Mutating a minibinder against a YCII-related domain-containing protein

Target sequence: MANEFMLYIRNAGDAKANLSADEHLKFIKQCEVYIEQLKSKGKLIAAQPLLREGCIITKNDNTWNTSLVDPTKEIQVGYYHIQADSVDEAIEIAKQNPEFAFVPTASIEVRPVKTKEAQTNFVYPK

Starting binder, 75 residues: MSYFEPYKSASDAYDAAMMLRFALKAEGYDMDGSDLEKDLIAAGHYFAKYLQNPGDREALREYRAAERRFERGLQ

Modelled complex:
């Protein structure tokens, strides 16, 4: 049975500002390799970058509040939805992500995906 | 219509360059050492630098030059 994980890529607002154009190209080519290796092993379900913008919606005592995502803070900037045999494998996949080599503020949140409830064997639809 | 100017942050400009490079490779363009690749990457890089410091007039000038070369190379 395959396990699934979300990798939430996060960084702060000036993430790549100090890179040269050659370093930016190197980052892009390493991302290409990383993605192709995951695809070739059947481990990539989906991946997308996110814009450095958005809204946060909250409700407080029947009042809706909308605030803007703060682009200067550490925010999620992308995700990978992967298959891995264990959380340890998912962590190793995360460590190989090129963001760490190029972005000093990078972090990756590794989250197991609930594809089946252990107590009932209910399988969440995809 | 500009490939970069809708974006408001440096990281979005970098992502735009990356995603466009992937799309052009998928369409059969030579994006491995070509002038098209060079000009795309330069455009994204200098637009990102301009977004980080709007007073950086050299970055804006370099962006516009690279973007013009890139557009010409897409023919």

The site on this YCII-related protein centered on a helix bearing nonpolar L25, I28 and C31 beside charged K29 and E32. The binder also reached the target's loop around K16 and its P49 to R52 stretch. All structures and binding effects described here were computed, and none was measured.

The first mutant was Y14W/D15R/M18F, all in binder helix 1. Y14 had touched target H24 and hydrogen-bonded to the K16 backbone, D15 had rested on target P49, and M18 on target I28 and C31. It ranked far worse than the start and was dropped. No reliable bound arrangement emerged. The larger side chains may have crowded the interface, but none could be blamed individually.

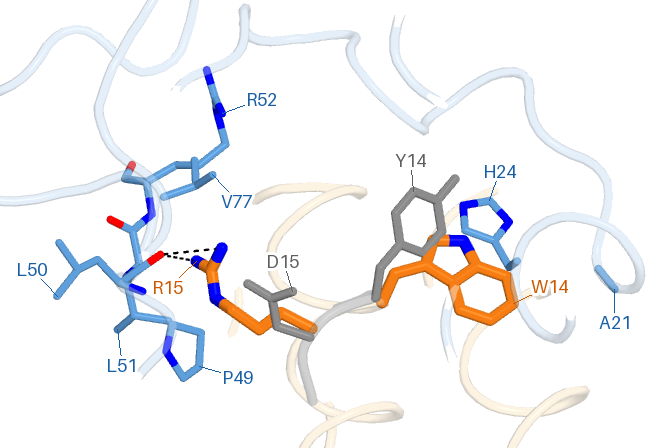
Y14W and D15R near target H24 and P49, with old side chains gray, new ones orange and target residues blue. In every panel, a dashed line is a polar contact in that particular model; some don't hold up in repeat predictions, and the text doesn't count them.

G44A changed a helix 2 glycine that had no lasting target contact. The calculation strongly favored it, and it became the current lead. The new methyl only grazed target H24, so the gain may have come from steadying the helix, which alanine generally does better than glycine.

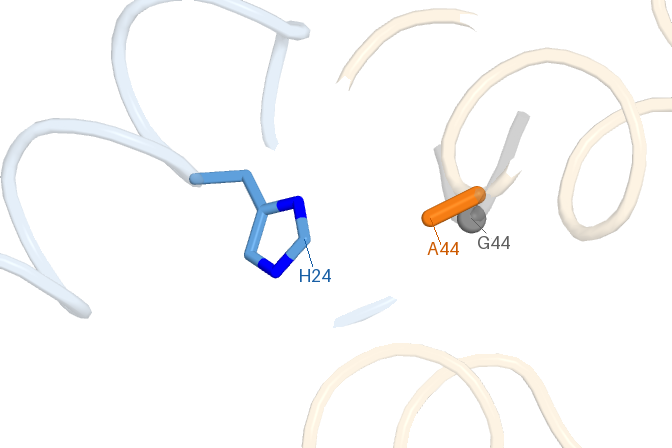
G44A beside target H24.

Q52L replaced a helix 2 glutamine lying against target A17. It ranked far worse than the current lead. Leucine still touched A17, so no lost contact explained the drop. Possibly a nonpolar side chain was a poor neighbor for that loop's polar groups.

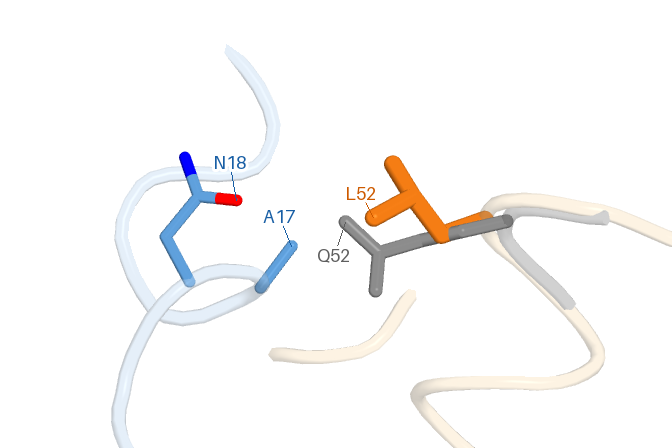
Q52L with target A17 and N18.

D32N neutralized a binder loop aspartate that sat near the like charge of target E32. This mutant was disfavored. Asparagine merely brushed target K29, and the negative charge may have been worth more near that lysine than it cost near E32.

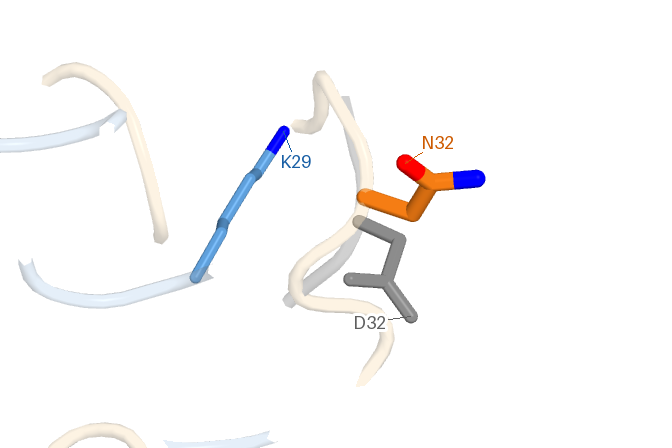
D32N beside target K29.

In helix 1, R21Y replaced an arginine that formed a salt bridge with target E32 but also lay against positively charged target K29. It ranked better and joined G44A in the current lead. Tyrosine settled on target I28, plausibly trading charge repulsion for nonpolar contact. Elsewhere, binder S11 gained a hydrogen bond to target A15, and binder Y14 to target L19 and H24, while binder H45 and Q52 lost contact with target S20 and A17, respectively.

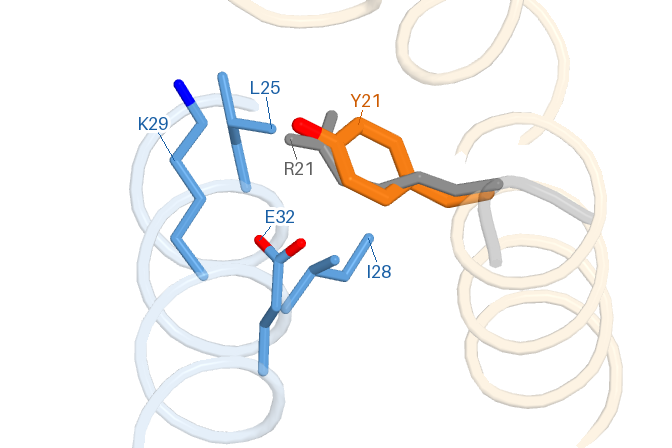
R21Y among target I28, K29 and E32.

M31L altered a binder loop residue that made no consistent contact with the target. The ranking hardly moved, and the mutation was not kept. Leucine stayed out of the interface too, which probably explained the indifference.

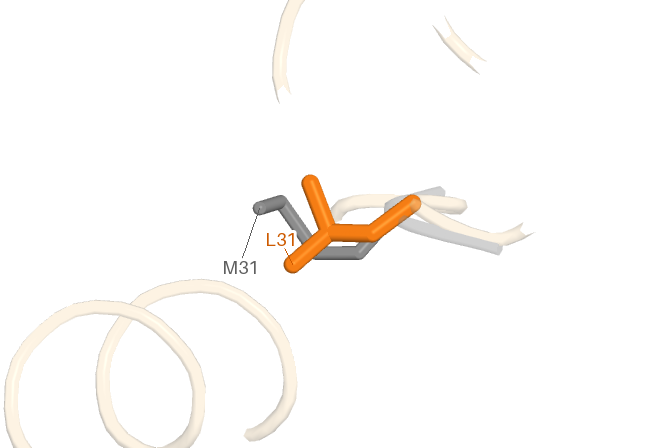
M31L, with no target residue near enough to draw.

E37D shortened a helix 2 glutamate that lay on target L25 and paired with target K29. The calculation strongly disfavored it. Aspartate kept the salt bridge but lost L25, suggesting that the side chain's length mattered along with its charge.

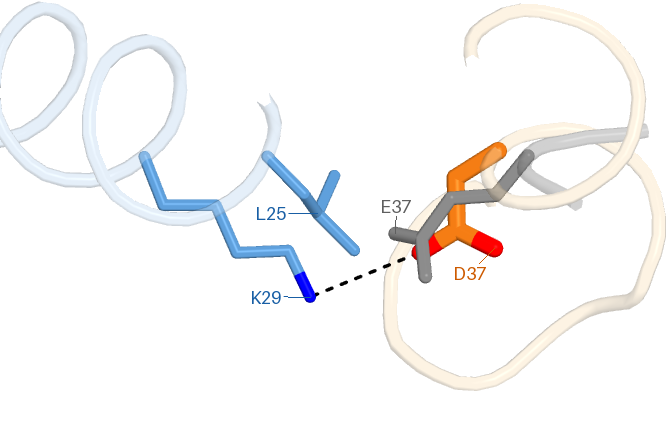
E37D with target L25 and K29.

Y14N/M18W/F22R reworked helix 1. Y14 had touched target K16, L19 and H24, while M18 and F22 together covered target F27, I28, C31, E32 and I35. The mutant ranked far worse. Asparagine made only glancing contacts, tryptophan lost F27 while reaching E32 and I35, and arginine paired with E32 but approached the like charge of target K39. Binder S11 also lost its hydrogen bonds to the backbone of target A15 and K16. Both a loosened hold on the loop and a charge beside the nonpolar patch could have contributed.

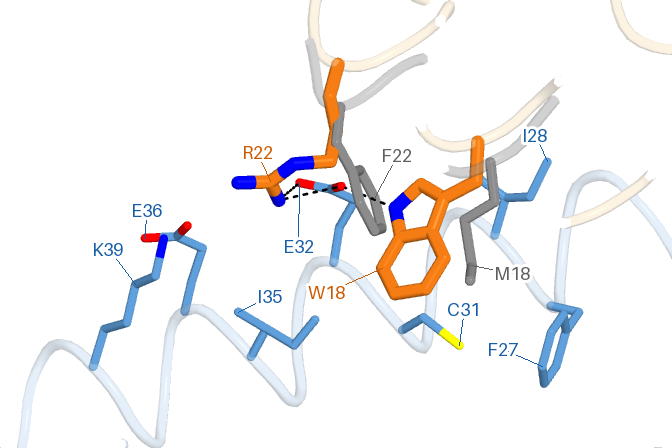
M18W and F22R with target F27, I28, C31, E32, I35 and K39.

M1Q/Y14K/E67Y changed the binder's N-terminus and a helix 3 residue, neither in regular contact with the target, along with Y14, which had hydrogen-bonded to target L19 and H24. The calculation favored it, and all three mutations entered the current lead. Lysine hydrogen-bonded to the backbone of target K16, A17 and L19 and kept the H24 contacts, while binder Q1 and Y67 remained off the interface. An amine on a flexible chain suits a cluster of backbone carbonyls, a possible explanation, although no mutant tested Y14K alone.

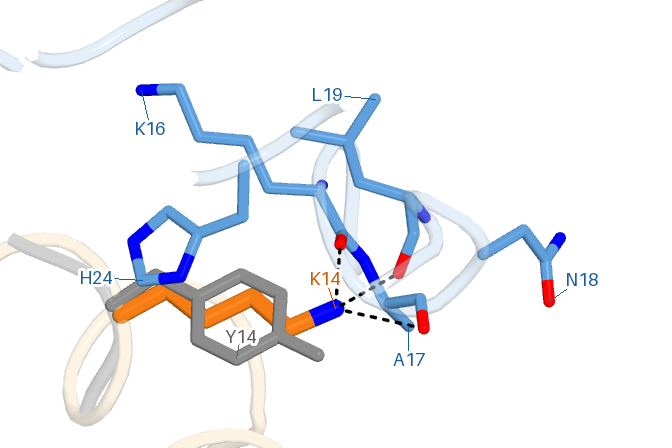
Y14K with target K16, A17, L19 and H24.

K25L removed a helix 1 lysine that formed a salt bridge with target E32. It ranked level with the current lead and was not adopted. Leucine still leaned on E32, and binder D32 no longer sat near that like charge, perhaps offsetting the lost bridge.

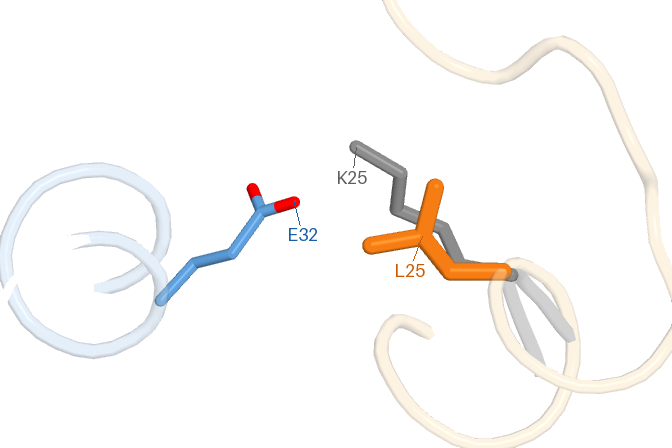
K25L beside target E32.

Q52R put arginine in place of the glutamine that was again touching target A17. The calculation had no real preference, so glutamine stayed. Arginine added hydrogen bonds to the A17 backbone and target N18, which may have done little more than replace bonds to water.

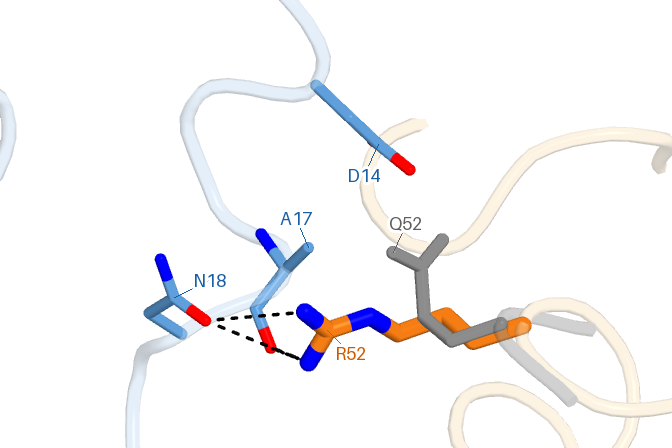
Q52R with target D14, A17 and N18.

K25R exchanged the lysine paired with target E32 for another positive residue. The ranking was essentially unchanged, and lysine was retained. Arginine preserved the salt bridge, though the similar result with leucine suggested that this bridge was dispensable.

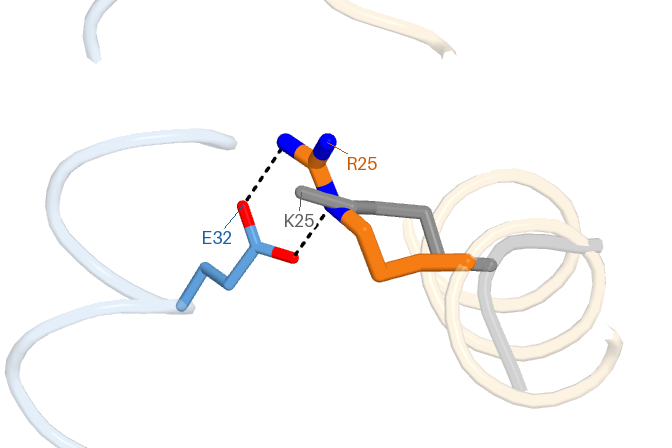
K25R beside target E32.

D12Y replaced a helix 1 aspartate that nestled against target L51 and R52 and hydrogen-bonded to the R52 backbone. It was heavily disfavored. Tyrosine kept only L51. Binder Y7 also lost target L51, S11 lost a hydrogen bond to target D14, and F22 lost target I35. The bulky ring probably removed an anchor and shifted the binder.

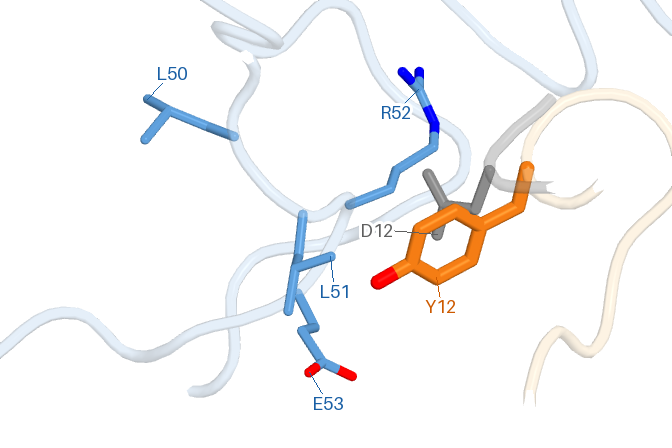
D12Y with target L51, R52 and E53.

Q52H brought histidine to the binder position resting on target A17. It ranked neither better nor worse and was left out. Histidine kept that contact and hydrogen-bonded to target D14. Together with arginine, and leucine on an earlier lead, this suggested that polarity mattered here more than extra hydrogen bonds.

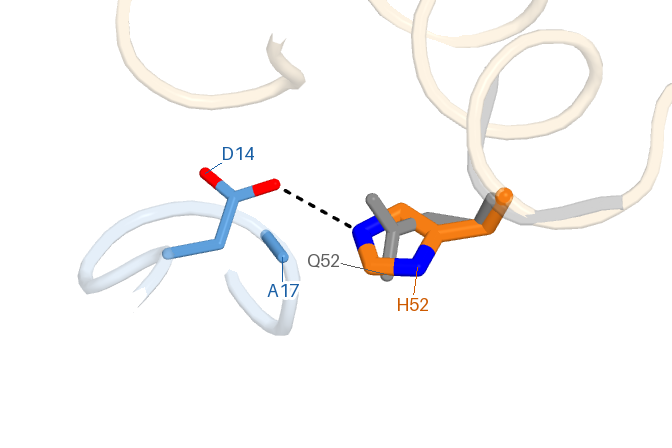
Q52H with target D14 and A17.

S11T/M19I/A44I spanned helices 1 and 2. S11 had hydrogen-bonded to target D14, A15 and K16, M19 had rested on target P49, and A44 had skimmed target H24. The combination ranked worse. Those bonds and the P49 contact survived, T11 added target R52, and I44 pressed on H24, so the contacts did not explain the loss. All three new residues were beta-branched, which may have strained the helices.

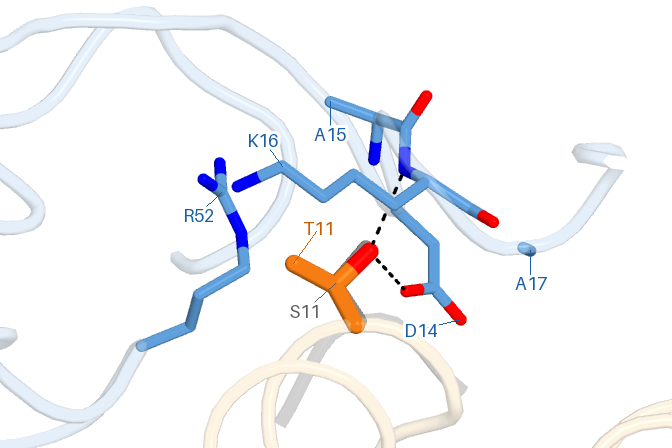
S11T with target D14, A15, K16 and R52.

F22W enlarged the helix 1 ring covering target I28, C31, E32 and I35. The calculation rated it about the same, and phenylalanine remained. Tryptophan touched the same residues, so its extra bulk apparently added little.

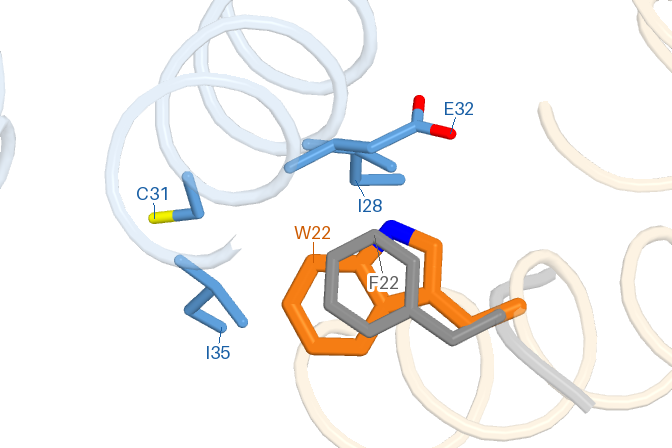
F22W with target I28, C31, E32 and I35.

The best design overall carried M1Q/Y14K/R21Y/G44A/E67Y. It ranked far better than the start, and its interface was predicted with confidence.

Final sequence: QSYFEPYKSASDAKDAAMMLYFALKAEGYDMDGSDLEKDLIAAAHYFAKYLQNPGDREALREYRAAYRRFERGLQ

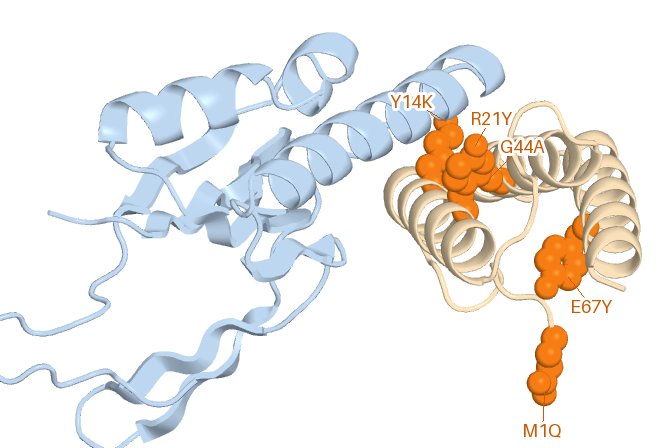
The final complex, with the target pale blue, the binder pale orange and side chains that differ from the start as orange spheres.

The predictions favored a binder that met the target helix around I28 and C31 with nonpolar and aromatic side chains, here M18, Y21 and F22, with tryptophan tolerated at 22. Around that patch they favored precise polar contacts: binder S11 and K14 on the target's D14 to L19 loop, compact D12 on the target R52 backbone, and E37 long enough to reach both target L25 and K29. They also preferred alanine over glycine at binder position 44, aspartate at 32 (paired with target K29 in the final model) and a polar residue at 52, while positions 25 and 31 accepted the substitutions tried.

The single changes to avoid, by the same predictions, were a large ring at binder position 12, a neutral amide at 32, a shorter acid at 37 and leucine at 52. Enlarging 14, 15 and 18, placing arginine at 22 and adding beta-branched helix residues also deserved caution, though these were disfavored only in combined mutants.